A surface that mixes exposed hydrophobic groups with charges of both signs poses a double problem: a binder must cover the nonpolar part while leaving the polar groups either hydrated or paired. The site on this polymerase nucleotidyl transferase domain-containing protein from Gordonia rhizosphera was such a surface, assembled from helices, a strand and loops. All structures and binding effects described here were computational predictions, and none was measured.

The target sequence was: MTRTNFCPATTIDGVDEAQMTVTADTTRLRGALATHADEVAEALSAAGVVHAHLFGSVARGDASADSDIDIYVVFSDTTPGRILMTTGGLTERLRRITNVRVDVVDETLGDPRVLETARKDLIPLESILT

The starting design, a 72-residue minibinder, was: MSKEEKKEKLLELYIFGKRYFVDRMDKLKNRFEKNLDPNDEKDIEFFIEESQKYIEFFESMLKEAEEELEKI

The predicted pose of the binder on its target:
């Protein structure tokens, strides 16, 4: 017999937790974006972002109180130094807009191991903003 | 925009870029400590290579900031 020590919880509670796929913190963090959707969209546009996605715990729905909003961005053609400055400025602006911790990762500077995992979780940011 | 306003904007961008760089380096260090096997040479090599990439980006940022300041 496989280990089913979580058997009552696994059968019913597992389904419940899967159907309640988002934690309360996920809802709070997604709401911080949605509440300020116009400002968030303007910040991304002003920074030259051509693609934006949520990833990580907020995208998966399992965020906790300590979680950041993780945003994956692709910029229009630019230089390494400008990527660093632009991503830094965007991060600070989004933190000010949403009043929560935001972590912005770009396609080229991001940690390849993080980006590989993030690509499995991607949700278009527009799906939360509309 | 006045020369002083241009310098203030440039300084702000540099400060945000520096803060982002420091944050990224700290995150890379923490991931290495928590998720990587210190006895695995591939994990050590990965940490070194990623650190070098961030250093190169930061050096590029400093060069761009210097060039922009000269234009002001």
């Amino acid at each position: 017999m496989t280990r089913t020590n979580f058997c009552p919880a696994t059968t019913i509670d597992g389904v419940d937790e899967a159907q309640m796929t988002v934690t309360a913190d996920t809802t709070r963090l997604r709401g911080a974006l949605a509440t300020h959707a116009d400002e968030v969209a303007e910040a991304l546009s002003a920074a030259g972002v051509v693609h934006a996605h949520l990833f990580g715990s907020v995208a998966r729905g399992d965020a906790s109180a300590d979680s950041d909003i993780d945003i994956y961005v692709v910029f229009s053609d630019t230089t390494p130094g400008r990527i660093l400055m632009t991503t830094g400025g965007l991060t600070e602006r989004l933190r000010r807009i949403t009043n929560v911790r935001v972590d912005v990762v770009d396609e080229t500077l991001g940690d390849p191991r993080v980006l590989e995992t993030a690509r499995k979780d991607l949700i278009p940011l527009e799906s939360i903003l509309t | 925009m006045s020369k002083e306003e241009k310098k203030e904007k440039l300084l702000e961008l540099y400060i945000f870029g520096k803060r982002y760089f420091v944050d990224r380096m700290d995150k890379l260090k923490n991931r290495f400590e928590k998720n990587l096997d210190p006895n695995d040479e591939k994990d050590i090599e990965f940490f070194i290579e990623e650190s070098q990439k961030y250093i190169e980006f930061f050096e590029s940022m400093l060069k761009e900031a210097e060039e922009e300041l000269e234009k002001i």

Two binder helices formed the interface. The first lay against the target helix carrying Leu84, Gly88 and Glu92 and reached the strand at Asp103. The second ran from target Arg113 past the Leu109 loop to Pro80 and Arg82. Every substitution was made in the binder, and every residue numbered above 72 belongs to the target. Each step was built on and compared with the current lead, initially the starting design.

The first step, Asp43→Trp + Lys53→Met, was far inferior by the score. On the second helix, Asp43 had formed a salt bridge with target Arg113, while Lys53 had rested on Leu109 and hydrogen-bonded to the Gly110 backbone. The variant could not be placed reliably on the target. Loss of either polar interaction might have been responsible.

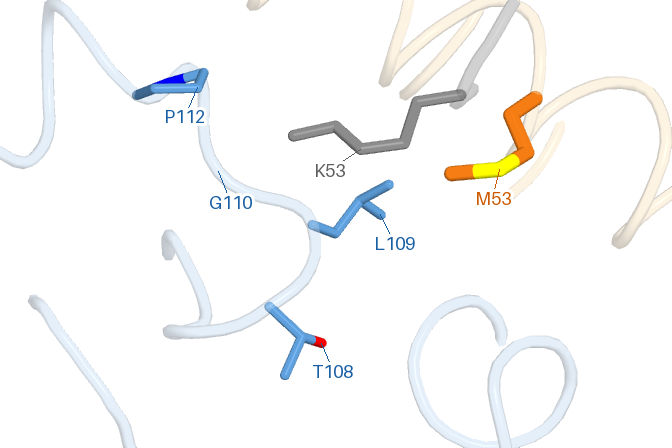
Lys53→Met is overlaid on the earlier pose, with the old side chain gray, the new one orange, and target Thr108, Leu109, Gly110 and Pro112 blue. Here and below, any dashes link polar atoms that lie close in one sampled model; some don't hold up in repeat predictions, and the text doesn't count them.

With Tyr20→Ile + Phe57→Asn, the modelled interface deteriorated sharply. Tyr20, on the first helix, had covered target Leu84, Thr87 and Gly88 and hydrogen-bonded to the Val104 backbone. Phe57, on the second, had covered Pro80, Ile83 and Leu109. No dependable pose emerged, plausibly because both helices had lost a large ring from the hydrophobic centre of the site.

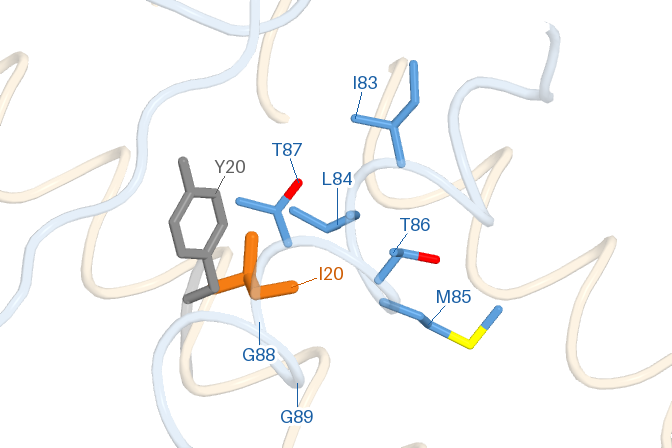
Tyr20→Ile is superimposed on the earlier pose beside target Leu84, Thr87 and Gly88.

Tyr20→Thr + Asp43→Glu was predicted to be deleterious, and its binding geometry was uncertain. Threonine retained a hydroxyl but was probably too short to reach the target Val104 backbone. Glutamate retained the charge that had paired with Arg113, although on a longer arm. Preserving a functional group need not preserve its position.

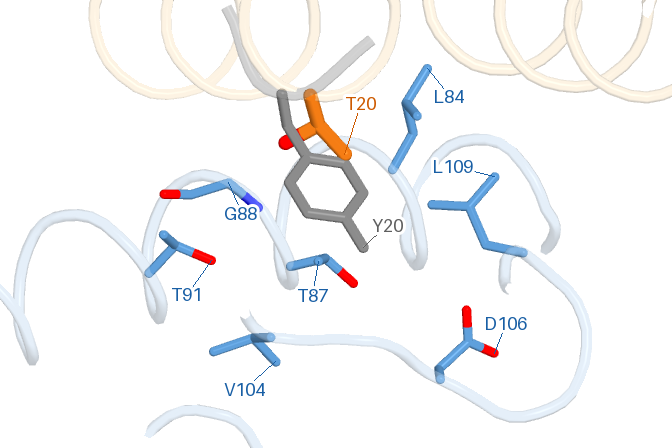
Tyr20→Thr is shown with target Leu84, Thr87, Gly88 and Val104.

Leu28→Arg + Lys53→Tyr + Phe58→Trp proved markedly inferior by the score. Leu28 had made no persistent target contact, whereas Lys53 had engaged the Leu109 loop and Phe58 had leaned on Leu84. Bulkier rings may have fitted poorly at those two positions, but without a trustworthy model of the complex this remained conjecture.

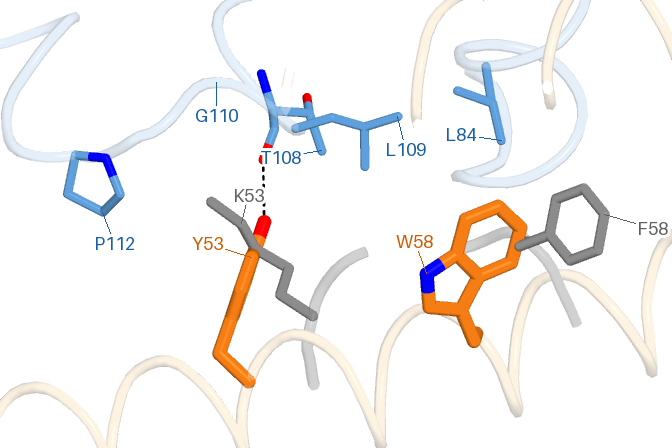
Lys53→Tyr and Phe58→Trp appear with target Leu84, Leu109 and Gly110.

The single substitution Arg31→Ile was predicted to be strongly deleterious. Arg31, late in the first helix, had formed a salt bridge with target Asp111. Isoleucine offers neither the charge nor the reach, and the failure to find a convincing pose suggested that this ion pair helped to orient the binder.

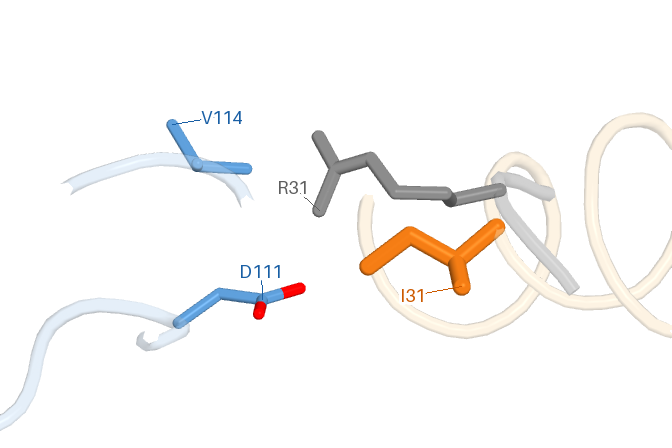
Arg31→Ile is laid onto the earlier pose near target Asp111 and Val114.

After Phe16→Lys, the modelled interface deteriorated. The ring, on the first helix, had lain over target Gly88, Gly89 and Glu92, where the glycines leave the helix backbone exposed. Lysine might have been expected to pair with Glu92, but no reliable arrangement was found, and the contacts did not establish why.

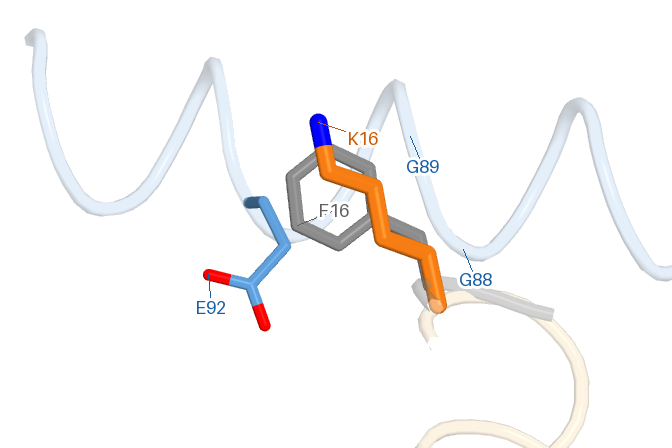
Phe16→Lys is drawn against target Gly88, Gly89 and Glu92.

Tyr20→Met + Phe46→Gln was much inferior by the score and left the binder's position unresolved. Methionine, though hydrophobic, could not reproduce the tyrosine hydrogen bond to target Val104. On the second helix, glutamine replaced a ring that had rested on Pro112 and Arg113. Every replacement of Tyr20 had now fared poorly, though always alongside another substitution.

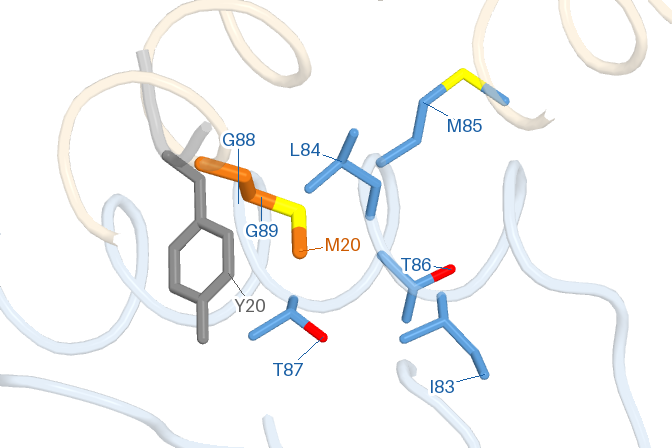
Tyr20→Met is overlaid on the earlier pose along target Ile83 to Gly89.

For Lys53→Phe + Glu64→Asp, the predicted effect was severely deleterious. Phenylalanine had no side-chain donor for the target Gly110 backbone. Glu64, near the end of the second helix, had hydrogen-bonded to Thr79 and paired with Arg82, and aspartate shortened its reach. The complex was too uncertain to apportion the loss.

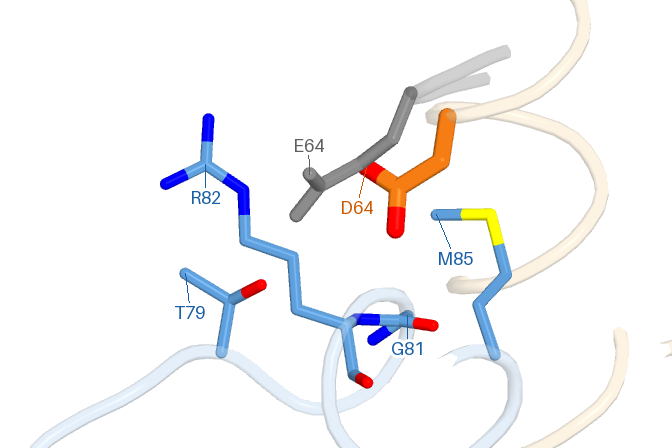
Glu64→Asp is placed on the earlier pose beside target Thr79, Gly81 and Arg82.

Glu50→Val + Tyr54→Val caused the modelled interface to deteriorate greatly, with no well-defined pose remaining. In the middle of the second helix, Glu50 had touched target Pro112, and Tyr54 had contacted Leu109 and hydrogen-bonded to its backbone. Short, β-branched valines may have failed to span the gap, and may also have weakened the helix.

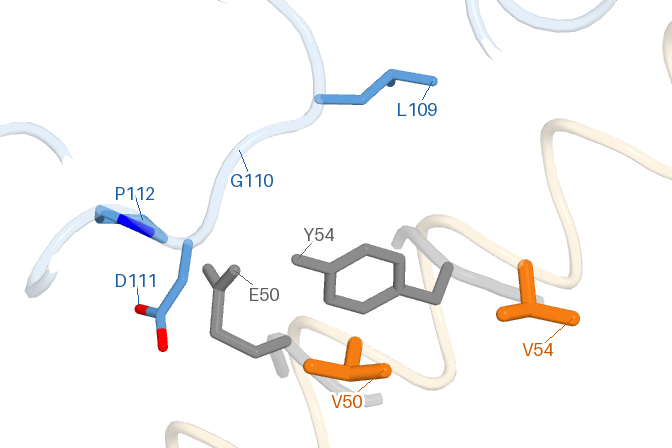
Glu50→Val and Tyr54→Val are shown with target Leu109 to Pro112.

Lys27→Arg + Leu28→Gln + Glu64→Gly was far inferior by the score. Lys27 had only grazed target Asp103, and Leu28 had no stable target partner, so the most evident loss was the Glu64 side chain beside Thr79 and Arg82. Glycine's low helix propensity or disturbed packing around position 28 could also have mattered, and no credible complex was available to distinguish these explanations.

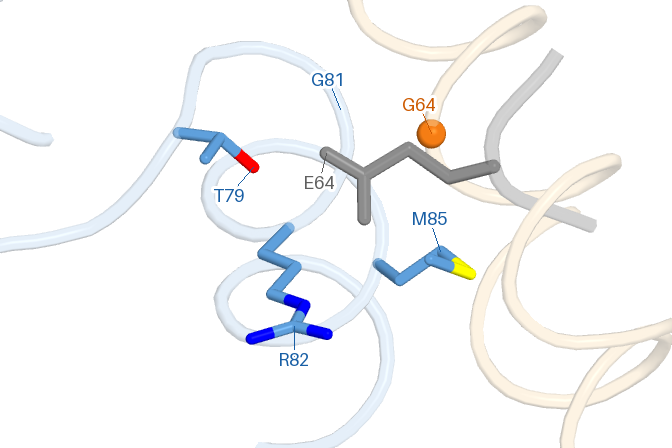
Glu64→Gly is superimposed on the earlier pose near target Thr79, Arg82 and Met85.

Phe16→Tyr + Asp43→Met + Phe46→Met was predicted to be highly deleterious, and the binding mode became indeterminate. The step added a hydroxyl to the ring over target Gly88 and Gly89 while removing both the carboxylate and the ring beside Arg113. Leaving that arginine without its acidic partner was one possible cause.

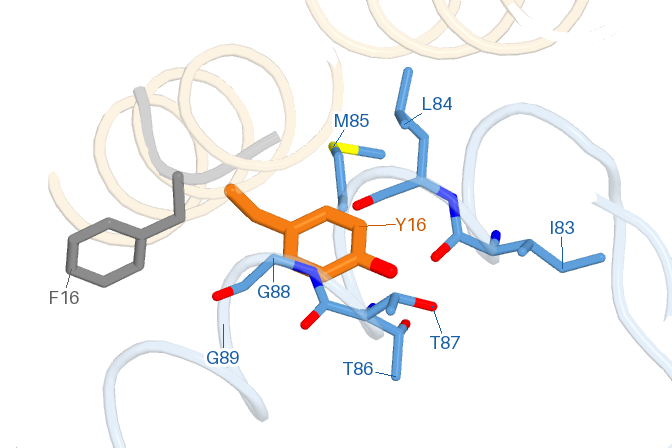
Phe16→Tyr is laid onto the earlier pose by target Thr87, Gly88 and Gly89.

With Arg24→Tyr alone, the modelled interface deteriorated severely. Arg24, on the first helix, had formed a salt bridge with Asp103 on the target strand. A neutral ring could not balance that carboxylate, and the variant had no secure placement, which pointed to a need for positive charge here.

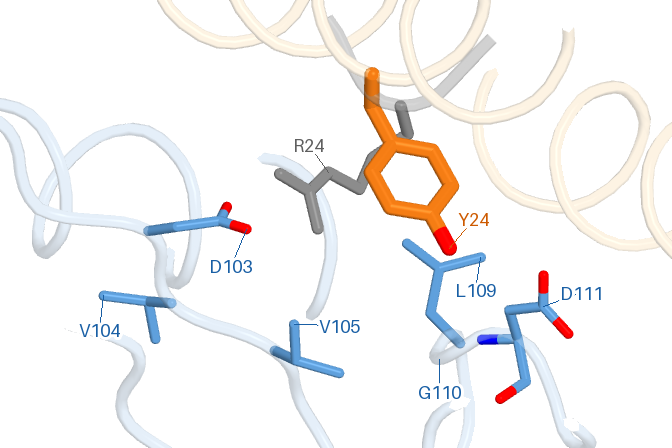
Arg24→Tyr is overlaid on the earlier pose with target Asp103, Val104 and Val105.

Leu28→Arg + Glu64→Gln was predicted to be neutral and was not retained. Position 28 still made no lasting target contact. Gln64 gave up the bonds to target Thr79 and Arg82 and merely brushed Pro80 and Gly81. The binder shifted: Tyr20 and Phe21 left target Leu84, but Leu13 met Met85, Asp23 traded its proximity to Asp103 for a salt bridge with Arg95, and Lys27 paired with target Asp68. These gains apparently offset the losses.

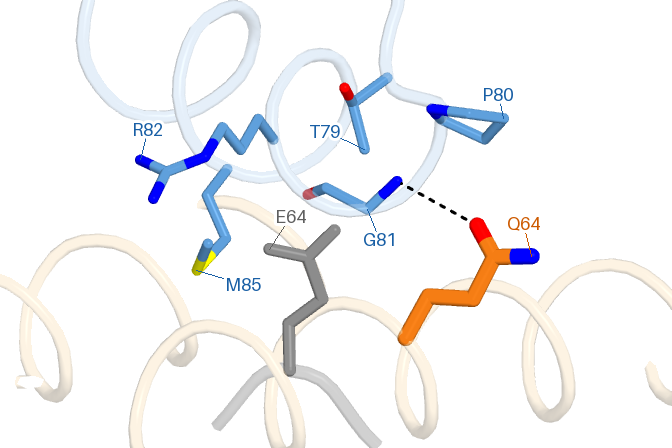
Glu64→Gln appears with target Thr79, Pro80, Gly81 and Arg82.

Phe46→His + Glu50→Gln was far superior by the score and became the current lead. Both original residues had rested against target Pro112. His46 now hydrogen-bonded to Asp111 while keeping contact with Arg113, and Gln50 lay against Asp111 and hydrogen-bonded to the Leu109 backbone. Binder Lys42 gained a backbone hydrogen bond with Arg113, although Tyr54 lost its bond to Leu109. Supplying hydrogen-bonding groups while removing a negative charge near Asp111 probably suited this loop, but neither substitution could be credited separately.

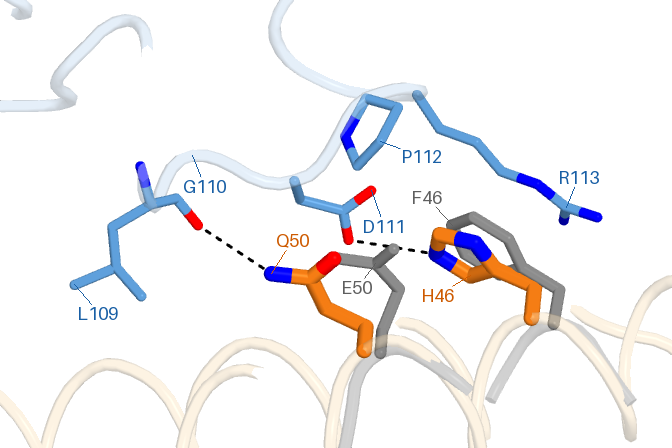
Phe46→His and Glu50→Gln are drawn with target Leu109, Asp111, Pro112 and Arg113.

On introducing Ser60→Ala, the modelled interface improved, and this variant was carried forward. Ser60, on the second helix, had touched target Pro80 and hydrogen-bonded to the Gly81 backbone. Alanine kept only the proline contact; Met61 also lost contact with Gly81, and Glu64 its hydrogen bond to Thr79. The contacts alone therefore did not explain the gain. Alanine's high helix propensity and the match of its methyl group to the proline ring may have outweighed the lost bonds.

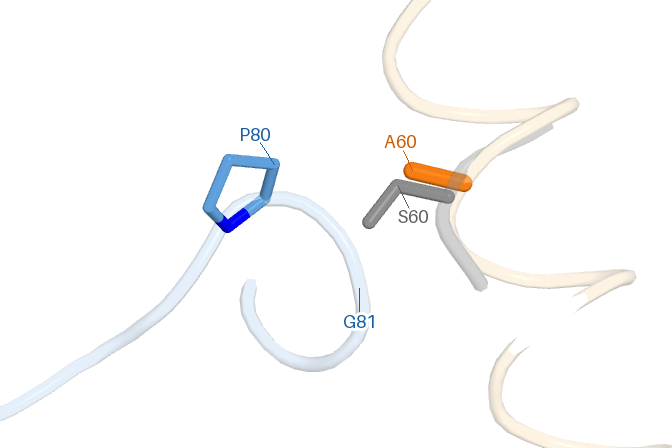
Ser60→Ala is shown beside target Pro80 and Gly81.

Lys42→Trp + Tyr54→Phe + Ala60→Ser was predicted to be strongly deleterious, so the current lead stood. Trp42 scarcely reached target Arg113 and lacked the earlier backbone hydrogen bond, while Phe54 still rested on Leu109. Ser60 recovered its bond to Gly81, and the neighbouring contacts lost in the previous step returned. However, Gln50 lost its bond to Leu109, Phe57 left Leu84, and Glu64 no longer lay against Arg82. The reversion to serine probably contributed, though it need not have accounted for the whole decline.

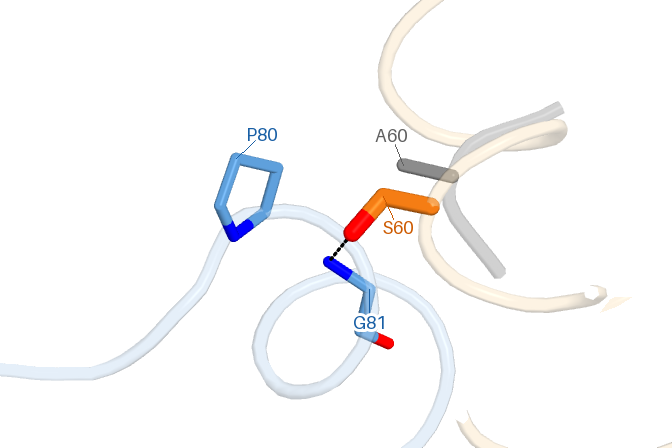
Ala60→Ser is drawn next to target Pro80 and Gly81.

Leu13→Glu + Tyr14→Phe + Asn30→Asp, all on the first helix, was superior by the score and took over as the current lead. Glu13 preserved leucine's contact with target Met85 and added a salt bridge to Arg82, illustrating how glutamate can offer both methylene groups and a charge. Position 14 still only skimmed Met85, and position 30 had no consistent target contact. Glu64 lost its own salt bridge to Arg82, and Tyr54 left Leu109. The new ion pair was the likeliest source of the gain, but it was not tested alone.

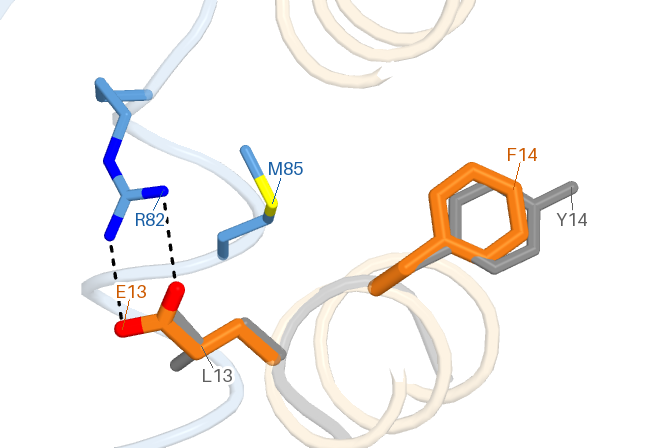
Leu13→Glu and Tyr14→Phe appear with target Arg82 and Met85.

Phe16→Asp left the modelled interface about as favorable as before and was not adopted. Aspartate contacted target Gly88, Gly89 and Glu92, as the ring had. Elsewhere, Asp23 moved away from Asp103 and paired with Arg95, and Lys27 paired with target Asp68, perhaps compensating for an acid placed beside Glu92. An aromatic residue was thus dispensable at position 16 in this background, although lysine had been deleterious in the model of the starting design.

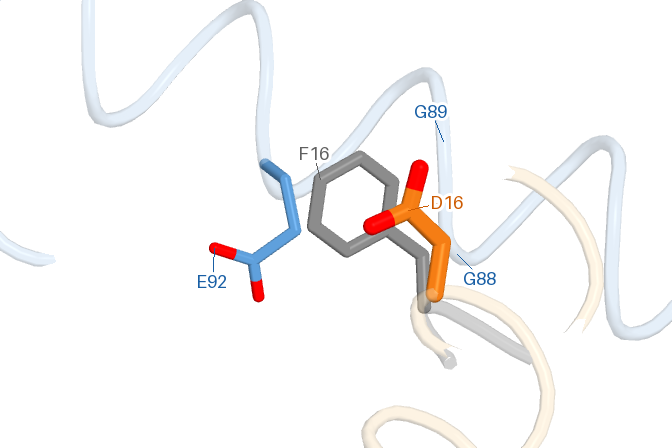
Phe16→Asp is shown against target Gly88, Gly89 and Glu92.

Asp23→Glu + Glu64→Ser was predicted to be neutral, leaving the current lead in place. Glu23 formed a salt bridge with target Arg95 but remained near the like charge of Asp103. Ser64 kept contact with Gly81 and lost it with Arg82. Arg24 gained a hydrogen bond to the Val104 backbone, and Lys27 a salt bridge to target Asp68. The added polar contacts brought no net advantage, possibly because they displaced comparable interactions with water.

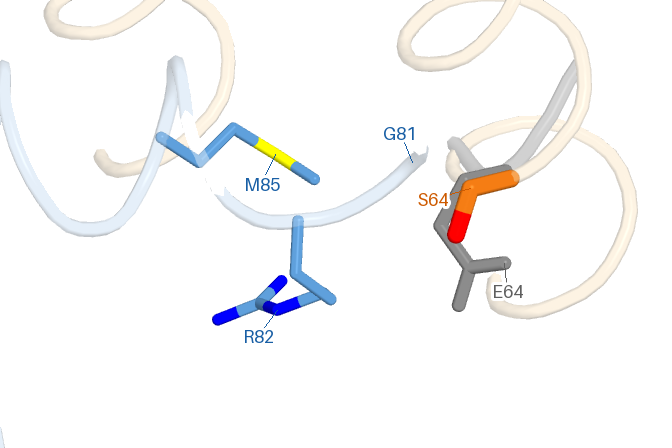
Glu64→Ser is drawn with target Gly81, Arg82 and Met85.

The best design overall carried Leu13→Glu + Tyr14→Phe + Asn30→Asp + Phe46→His + Glu50→Gln + Ser60→Ala. It was far superior to the starting design by the score, and its interface was predicted with confidence.

Its sequence was: MSKEEKKEKLLEEFIFGKRYFVDRMDKLKDRFEKNLDPNDEKDIEHFIEQSQKYIEFFEAMLKEAEEELEKI

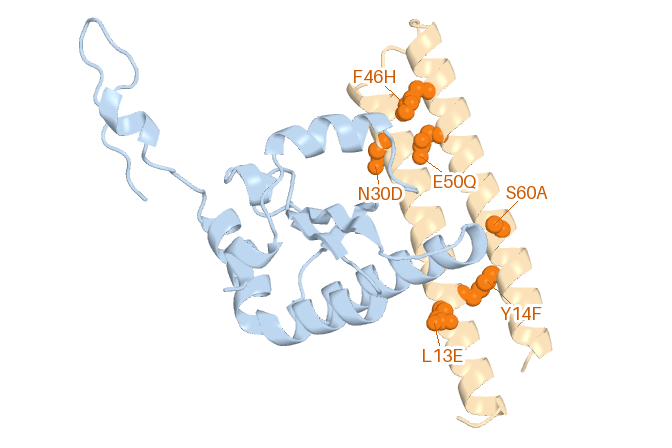
The whole final complex is shown with the target pale blue, the binder pale orange, and side chains that differ from the start as orange spheres.

For this target, the predictions favored a hydrophobic centre bordered by matched charges. Binder Tyr20, Phe21, Phe57, Phe58 and Met61 surrounded target Leu84, with Tyr20 also bonding to the Val104 backbone. Arginines at binder positions 24 and 31, facing Asp103 and Asp111, had the clearest support among the charges, since replacing either alone was strongly deleterious in the models. Acidic residues at positions 13 and 68 faced target Arg82, and another at 43 faced Arg113. Along the target segment from Thr108 to Asp111, the favored side chains were hydrogen-bonding ones, namely His46, Gln50 and Lys53, whereas alanine was preferred to serine at position 60 beside Pro80.

The predictions argued against exchanging the charged partners for nonpolar residues and against shrinking Tyr20 or Phe57, although much of that evidence came from combined substitutions. They allowed selective latitude elsewhere: position 16 accepted aspartate in a late design but not lysine at the start, and position 64 accepted glutamine or serine in the combinations tried.